# An antibody Fv against the response regulatory domain of YrkP

The surface covered by this antibody Fv spans two helices and their adjoining loops on the response regulatory domain of YrkP, an uncharacterized transcriptional regulatory protein of Bacillus subtilis. It mixes aliphatic side chains with charged and polar groups. Every structure and binding effect described here is computed, and none is measured.

Target sequence: RILVVEDDEDIGDLLEESLTRAGYEVLRAKDGKRALQLVNDSLDLVILDIMMPGISGIETCQHIRKSSNVPILFLTARSSTLDKTEGLLAGGDDYMTKPFSEEELHARVIAQL

Starting Fv: VH: DVQLKQSGPGLVQPSQSLSITCTVSGFSLTSYNVHWVRQSPGKGLEWLGVIQTDGKTLYNAAFISRLTISKDNSKSQVFFKMNSLQANDTGIYYCGREEGVWGIDYWGQGTSVTVSS VL: DIQMTQTTSSLSASLGDRVTISCRASQDIKFLLNWYQQKPDGTVKLLIYYADELQSGVPSRFSGSGSGTDYSLTISNLEQEDIATYFCQQVFSDNATFGGGTKLEIK

This is the structural model for those sequences.
């Protein structure tokens, strides 16, 4: 079971379609608050956009880490070295730069599972 | 039925240690975190710390030098130990179950602790 | 540490009234705020989590609202069993601090 947290509906749709075709059960959240409501022991992975309005992906990860060790894969902008560093220091497990290929998505998902 | 039952002494001499055992039922310590909170007349409610499902602990920084939280998953017991008690540590100490959002949904009955001179 | 301020320490209201209890954080806590009810016998109950989410089993006359630094708990149609002290708690930071409480009495 994979939770996809992305405020861009097109990117979220792409992630859901690609992961569903690969056989994963996918849950969607369009912001950090909905994501925090959906996190539970049954999740195998969270894919989490860093740049979201309201609570950021980094802040969301920090709160998740207060209660859970579920693997977190960040989505980040291509040139955002500081976000990658902060994400990993906040307890994230890996990152993927937008735009990304389906091959990269599946490879990083498998590595975290 | 979810329950948290607390034991431990009510009267403690200054500079001695406080030990409280929280025995849980209706849920597994491998699936839920347990928090400790105290309530005192001078400071109200204070969060003291948490022990997570995997055994990791987080402590309020003001207590980290004298507080130890541990557990035995097979006995369904969480242990609270605080050293070097002073008069201002007088209060009611609670254990509580976390419902996944750092909200304590079930609380123990509380252990009243008096630090007398 | 994030300070949580409940400026009203005691409040009296009549049965059936609508009551609002305020809580202010010293910084933006991003909706990461819980509300608790402590009955006179000392029993504590989680009412609201994440500012406005009603905990299972809590009557719908309880509601929460707010964002940023300012939050409130509203009790509509006040009932006798609502005599209690109400506490907010931020859970944004690791040290999850509480407000000072608001004691509600019914006249």
């Amino acid at each position: 079971r994979i939770l996809v947290v992305e405020d861009d509906e097109d990117i979220g749709d792409l992630l859901e379609e690609s992961l569903t075709r690969a056989g994963y059960e996918v849950l969607r959240a369009k912001d950090g608050k909905r994501a925090l409501q959906l996190v539970n022991d049954s999740l195998d992975l969270v894919i989490l956009d860093i740049m979201m309005p309201g609570i950021s992906g980094i802040e969301t990860c920090q709160h998740i880490r207060k209660s859970s060790n579920v693997p977190i894969l960040f989505l980040t902008a291509r040139s955002s070295t500081l976000d990658k560093t902060e994400g990993l220091l906040a307890g994230g497990d890996d990152y993927m730069t937008k735009p990304f290929s389906e091959e990269e998505l599946h490879a990083r998902v498998i590595a975290q599972l | 039925d979810v329950q948290l039952k607390q034991s431990g002494p009510g009267l403690v001499q200054p500079s001695q240690s406080l030990s409280i055992t929280c025995t849980v039922s209706g849920f597994s310590l491998t699936s839920y975190n347990v928090h400790w909170v105290r309530q005192s007349p001078g400071k109200g409610l204070e969060w003291l710390g948490v022990i997570q499902t995997d055994g990791k602990t987080l402590y309020n920084a003001a207590f980290i030098s004298r507080l130890t939280i541990s557990k035995d998953n097979s006995k369904s017991q969480v242990f609270f130990k605080m050293n070097s008690l002073q008069a201002n540590d007088t209060g009611i100490y609670y254990c509580g179950r976390e419902e996944g959002v750092w909200g304590i949904d079930y609380w123990g009955q509380g252990t009243s602790v008096t630090v007398s001179s | 540490d994030i300070q949580m301020t409940q400026t009203t320490s005691s409040l009296s209201a009549s049965l059936g009234d609508r009551v609002t209890i305020s809580c202010r954080a010293s910084q933006d806590i991003k909706f990461l705020l819980n509300w608790y009810q402590q009955k006179p016998d000392g029993t504590v109950k989680l009412l609201i989590y994440y500012a406005d989410e009603l905990q299972s089993g809590v009557p719908s006359r309880f509601s929460g609202s707010g964002s940023g630094t300012d939050y409130s708990l509203t009790i509509s149609n006040l009932e006798q069993e609502d005599i209690a002290t109400y506490f907010c708690q931020q859970v944004f930071s690791d040290n999850a601090t509480f407000g000072g409480g608001t004691k509600l009495e019914i006249k």

Numbering runs sequentially along each chain. Binder residues are marked VH or VL, and unmarked residues belong to the target. At the outset, VL lies across Lys33, Leu36 and Gln37 on one helix and Glu59 and His63 on the other, while VH meets Lys66, Ser67 and Asn69. Each mutant is compared with the reference, the best design up to that point.

## The helical face and its VL contacts

Predicted engagement of the target falls sharply in the mutant combining VH E98N/W102I with VL F31Q. In the reference, VH Glu98 and VH Trp102 hydrogen-bond to Ser67, and the tryptophan also lies against Lys66 and bonds to its backbone. VL Phe31 rests on Lys33, Leu36 and Ile55. The mutant has no reliable pose. Removing aromatic surface from both chains is a plausible cause, but the edits cannot be judged separately.

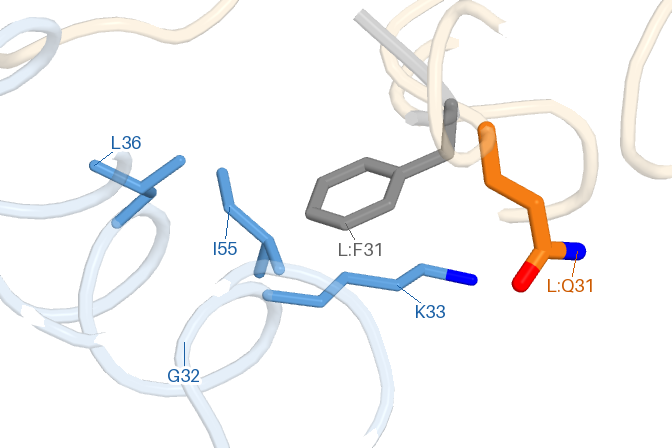
VL F31Q beside Lys33, Leu36 and Ile55, with the old side chain gray, the new one orange and target residues blue. Only one of the repeated predictions is pictured each time, with dashes for its possible hydrogen bonds; the discussion ignores those that don't recur across predictions.

For VL E53T, the computed strength of binding stays about the same. VL Glu53 leans on Lys33 and hydrogen-bonds to Gln37, whereas the threonine only grazes His63 and Lys66 in a different pose. Because the pose changes, the tie says little about the value of the glutamate's contacts. The reference stands.

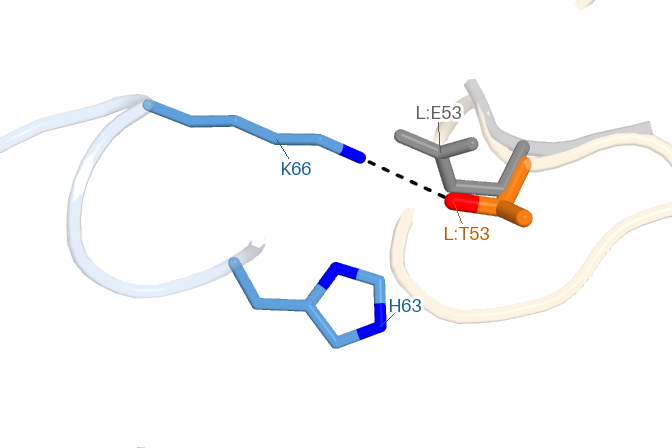
VL E53T with His63 and Lys66, the old binder superposed on the new pose.

The prediction for VL Y50R/D52N is, in short, much worse. VL Tyr50 covers Leu36, Gln37 and His63 and hydrogen-bonds to the histidine, while VL Asp52 forms a salt bridge with Lys33. No dependable pose emerges for the mutant. Together the edits make CDR-L2 more positive beside a target lysine, which may be the difficulty.

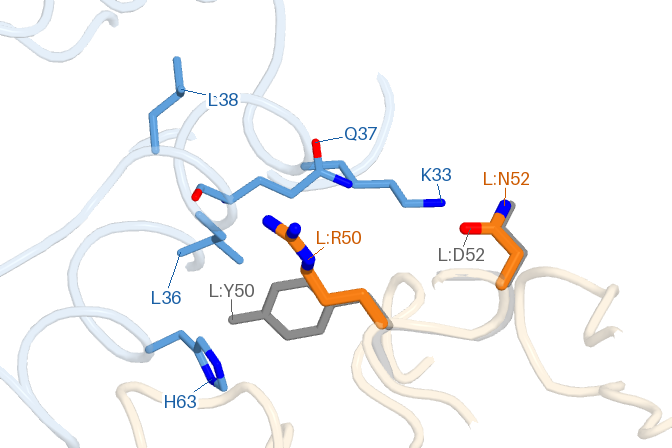
VL Y50R/D52N near Lys33, Leu36, Gln37 and His63, laid onto the reference pose.

## The helix end at Ser67 and the neighboring face

Modelled engagement intensifies with VH Q52R/E98T, which becomes the reference. VH Gln52 hydrogen-bonds to the Lys66 backbone. The longer arginine instead bonds to the Arg65 backbone and to Asn69, and lies along Ser67. A guanidinium group is well suited to the exposed carbonyls where a helix ends. VH Thr98 gives up the glutamate's bond to Ser67, while elsewhere VH Leu58 settles against Lys66 and VH Trp102 against His63.

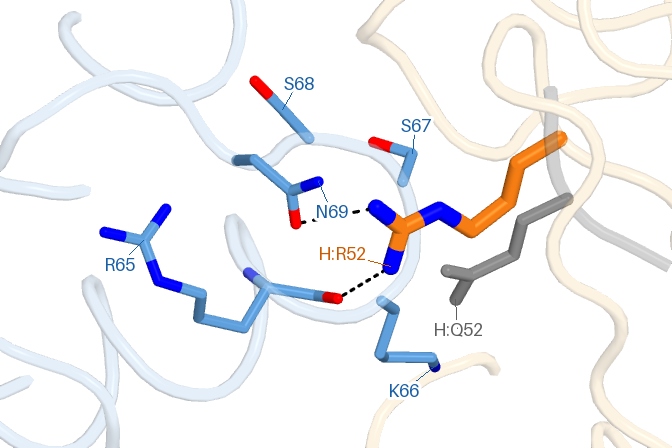
VH Q52R beside the target segment from Arg65 to Asn69.

With VH G103I and VL Y50T/F92Y, predicted binding weakens, and the edits are dropped. VL Thr50 trades the tyrosine's contacts with Leu36 and His63 for packing on Lys33 and Gln37 and a hydrogen bond to Gln37. VL Tyr92 bonds to Glu59 and, through its backbone, to His63, where the phenylalanine only brushed Lys66. VH Ile103, like the glycine, makes no lasting contact, although nearby VH Val101 gains a backbone bond to Leu36. Against these gains, VH Trp102 leaves His63 and VL Phe31 leaves Ile55. The contacts do not single out a cause.

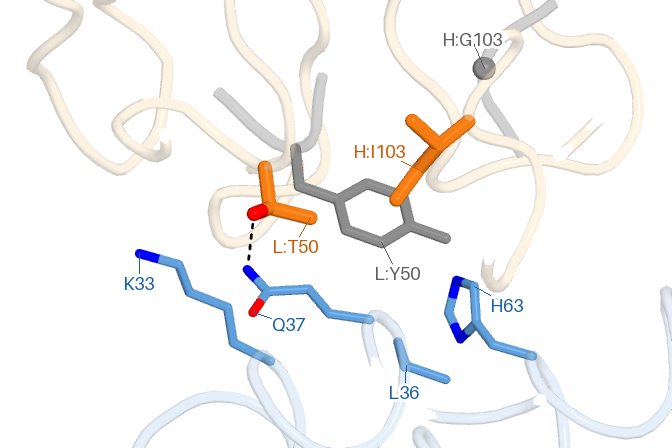
VL Y50T and VH G103I, shown with Lys33, Leu36, Gln37 and His63.

In a word, the prediction for VH T98E is neutral, so the threonine stays. The restored glutamate only skims Ser67, and VH Trp102 exchanges its packing on His63 for a hydrogen bond to Ser67. This mutant differs from the starting Fv by VH Q52R alone, so the earlier gain can be attributed to the arginine.

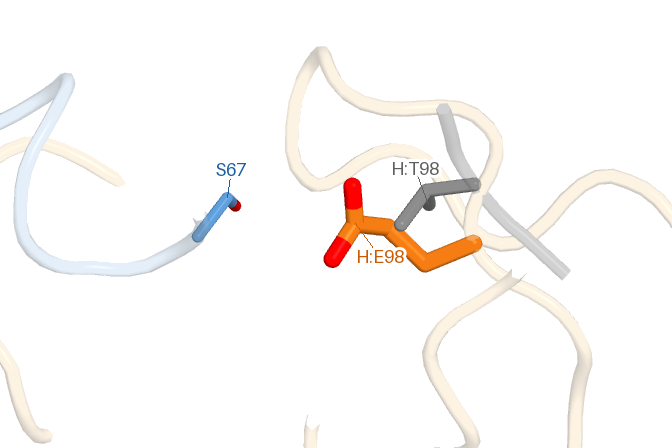
VH T98E next to Ser67.

## The charged rim of the site

Computed engagement wanes steeply when VH V101Q is joined to VL K30E. VH Val101 lies at the fringe of Leu36 and Gln37, and VL Lys30 forms a salt bridge with Glu59. The mutant cannot be placed with confidence. Turning that ion pair into facing carboxylates is a likely liability, though the glutamine may contribute too.

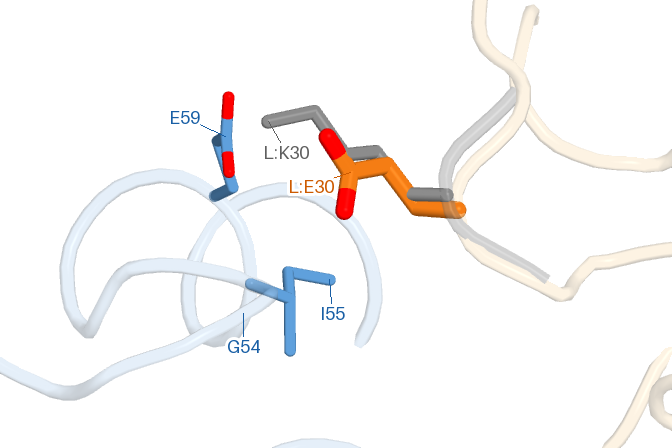
VL K30E near Gly54, Ile55 and Glu59.

For VH N33S with VL E53K/F92Y, the expected strength of binding shrinks greatly. VH Asn33 and VL Phe92 make only glancing contacts, with Ser67 and Lys66 respectively. VL Glu53, however, now pairs with Lys33 and hydrogen-bonds to Gln37. Again there is no trustworthy pose. A lysine facing Lys33 suggests repulsion, but its effect is not isolated.

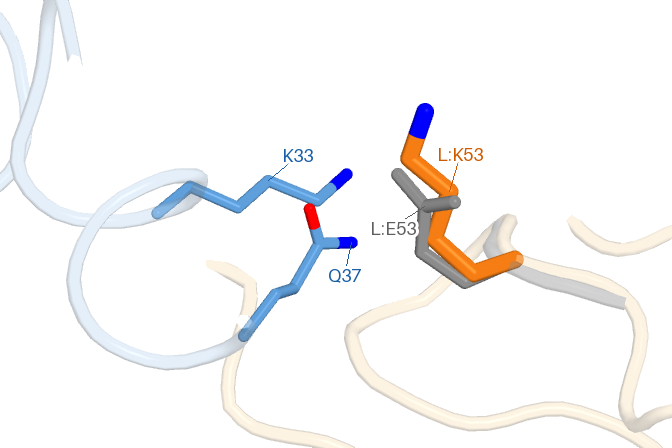
VL E53K with Lys33 and Gln37, laid onto the reference pose.

The computed verdict on VH T98E/E99Y with VL Y50T is better, and this mutant becomes the reference. VH Glu98 regains its hydrogen bond to Ser67. VH Tyr99 makes no steady contact, but it replaces a glutamate that sits close to the like-charged Asp41. VL Thr50 bonds to Gln37 in place of the tyrosine's contacts with Lys33, Leu36 and His63. VH Val101 moves onto Leu36 and VH Asn33 bonds to the Ser67 backbone, while VL Glu53 parts from Lys33.

Relief of repulsion near Asp41 is an attractive explanation, since VH T98E alone is neutral and VL Y50T also occurs in a weaker mutant. The credit nevertheless belongs to the combination.

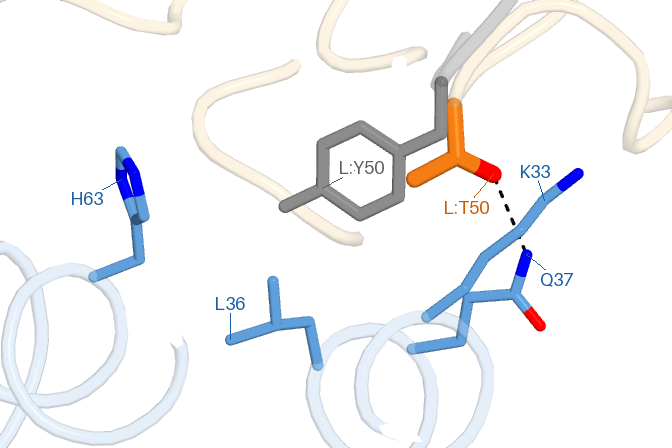
VL Y50T among Lys33, Leu36, Gln37 and His63.

## VH around Lys66

Engagement by the VH D54N/L58T/V101D mutant is predicted to drop sharply. VH Asn54 loses the aspartate's hydrogen bond to Asn69, and VH Thr58 loses the leucine's packing on Lys66. VH Asp101 abandons Leu36 for a hydrogen bond to His63 and a salt bridge with Lys66. The pose shifts, taking VH Arg52 away from Arg65 and Ser67. The new ion pair apparently cannot repay these losses.

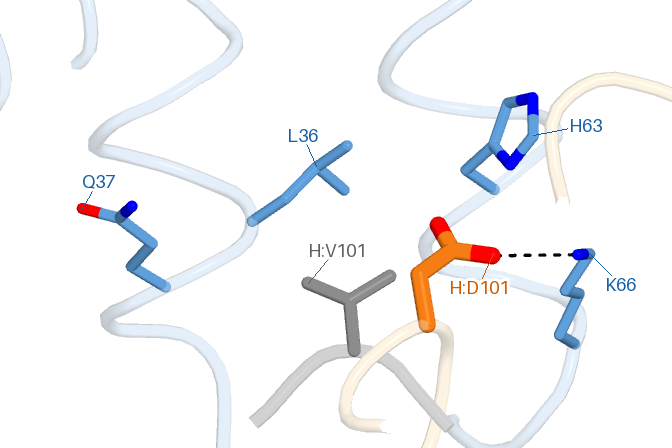
VH V101D with Leu36, Gln37, His63 and Lys66.

For VH T30N/S31H/R52L, modelled binding is far weaker. VH Thr30 is marginal to Asp41 and the asparagine makes no lasting contact, while VH His31 forfeits the serine's hydrogen bond to Asp41. VH Leu52 merely brushes Lys66, having no side-chain donors to replace the arginine's bonds to the Arg65 backbone and Asn69. New CDR-L2 contacts with Arg34 and Gln37 do not compensate. The result fits the value of VH Arg52, though the CDR-H1 edits may share the cost.

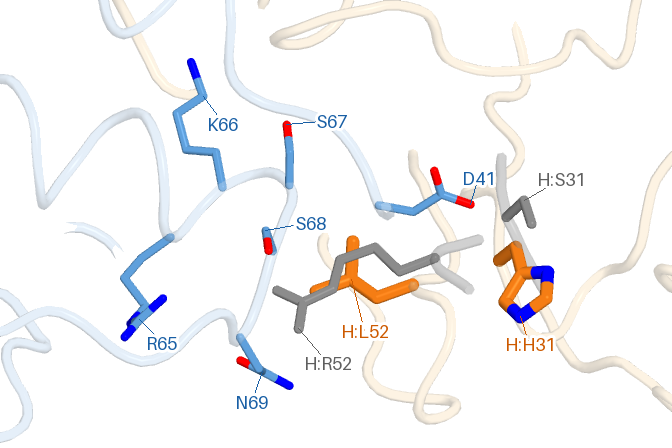
VH R52L and VH S31H with Asp41 and the segment from Arg65 to Asn69.

Summed up, the prediction for VH W102D is much worse. The tryptophan lies against Lys66 and hydrogen-bonds to Ser67, whereas the aspartate offers a salt bridge with Lys66. VH Asn33 also loses its bond to the Ser67 backbone, and VH Arg52 its contacts with Ser67 and Asn69. This single edit suggests that Lys66 is better met by a broad ring than by a small countercharge, which is costly to strip of water and may leave neighboring contacts unsupported.

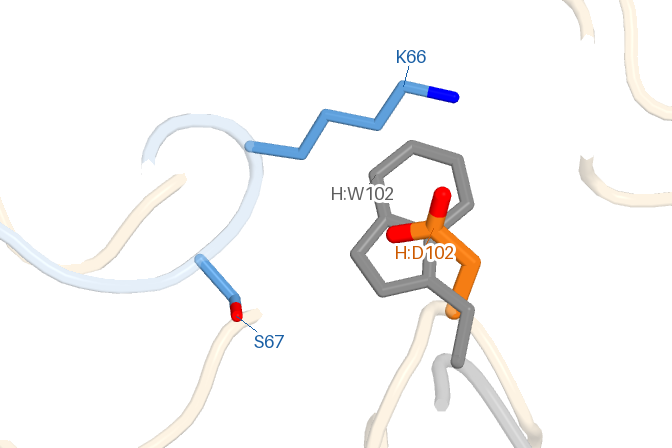
VH W102D beside Lys66 and Ser67.

Predicted engagement persists essentially unchanged with VH L58I. Leucine and isoleucine both rest against Lys66, so the branching of this aliphatic side chain seems to matter little. The reference keeps its leucine.

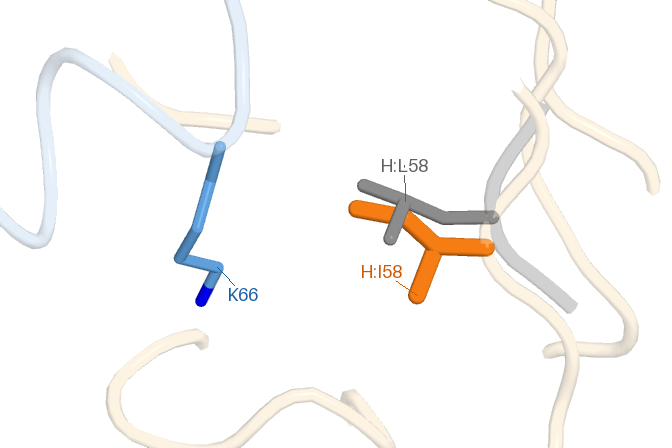
VH L58I against Lys66.

## CDR-H3 and the helix bearing Leu36

For VH G103I, the computed strength of binding grows, and the mutant becomes the reference. Neither glycine nor isoleucine holds a contact with the target. The gain appears at VH Val101, which forms a backbone-to-backbone hydrogen bond with Leu36 and packs against Val39 and His63. VH Trp102 loses its bond to Ser67, and VL Phe31 its contact with Ile55.

Replacing flexible glycine with a β-branched residue probably biases the loop toward this arrangement. The same backbone bond appears in the earlier, weaker mutant containing VH G103I, so the benefit evidently depends on the surrounding sequence.

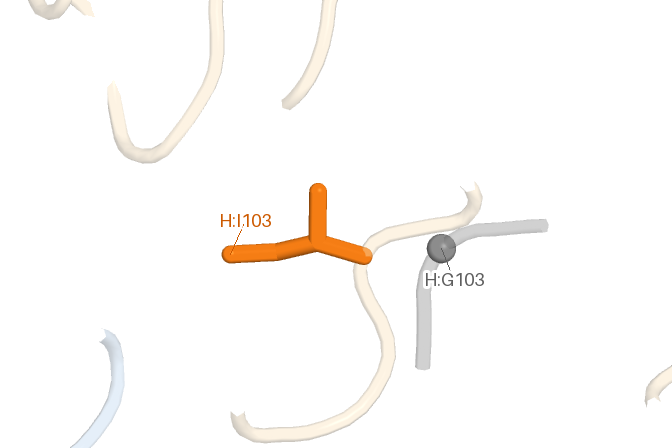
VH G103I, with no target residue close enough to be drawn.

The modelled outcome for VH V101D with VL D52T/E53R is far worse. In the reference, VH Val101 nestles among Leu36, Val39, His63 and Ser67, VL Asp52 pairs with Lys33, and VL Glu53 grazes Gln37. The mutant finds no convincing pose. A carboxylate in a largely nonpolar niche and a more positive loop beside Lys33 are both plausible causes.

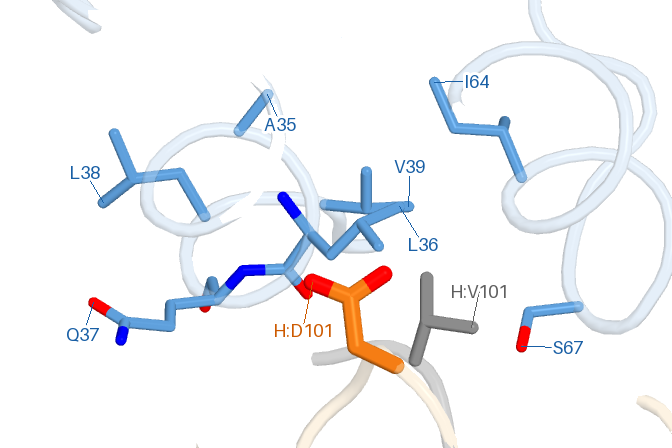
VH V101D near Leu36, Val39, Ile64 and Ser67, laid onto the reference pose.

Expected engagement holds about level for VH T53I with VL F31Y/D52M, and the edits are not retained. VH Ile53 only skirts Asp41, as the threonine does, and VL Tyr31 preserves the phenylalanine's packing on Lys33. VL Met52 gives up the salt bridge and scarcely reaches that lysine. The ion pair therefore seems dispensable, at least alongside these other edits.

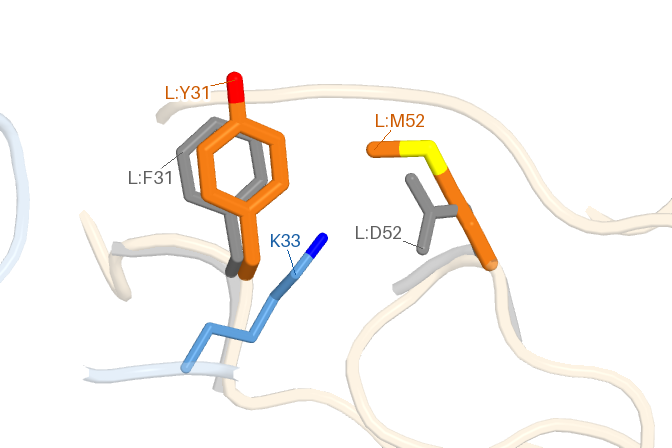
VL F31Y/D52M beside Lys33.

## What the target asks of a binder

The best design overall carries VH Q52R/E99Y/G103I and VL Y50T, with VH Glu98 restored. It is predicted to bind far better than the starting Fv, and its interface is modelled with confidence.

Final Fv: VH: DVQLKQSGPGLVQPSQSLSITCTVSGFSLTSYNVHWVRQSPGKGLEWLGVIRTDGKTLYNAAFISRLTISKDNSKSQVFFKMNSLQANDTGIYYCGREYGVWIIDYWGQGTSVTVSS VL: DIQMTQTTSSLSASLGDRVTISCRASQDIKFLLNWYQQKPDGTVKLLIYTADELQSGVPSRFSGSGSGTDYSLTISNLEQEDIATYFCQQVFSDNATFGGGTKLEIK

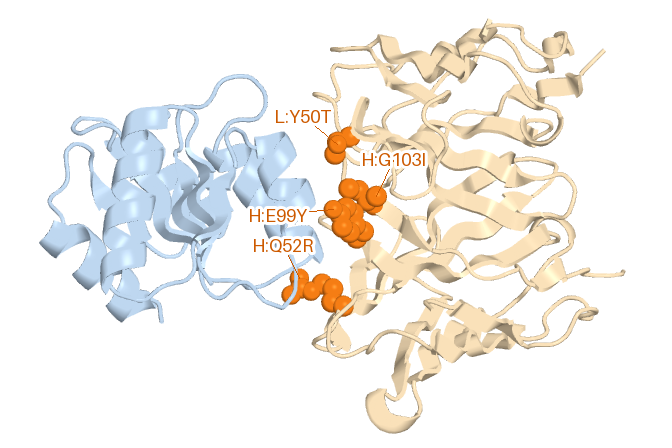
The final complex, with the target pale blue, the binder pale orange and side chains that differ from the start as orange spheres.

The predictions favor a long hydrogen-bond donor, VH Arg52, at the Arg65 backbone and Asn69, and a broad aromatic, VH Trp102, against Lys66. They also favor VH Ile103 in place of glycine, which appears to seat the small hydrophobic VH Val101 against Leu36, Val39 and His63. Single edits give the firmest support at VH positions 52, 102 and 103.

Other preferences are less certain, resting on combined edits or retained contacts. They include VL Lys30 opposite Glu59, an aromatic at VL 31 over Lys33, VL Thr50 bonding to Gln37, VH Asp54 at Asn69, and an uncharged residue at VH 99 near Asp41. VH 58 accepts leucine or isoleucine, and VH 98 glutamate or threonine.

The predictions argue against added positive charge in CDR-L2 near Lys33, an acid facing Glu59, and aspartate at VH 101 or 102. On this surface, a salt bridge to Lys66 appears a poor exchange for close packing.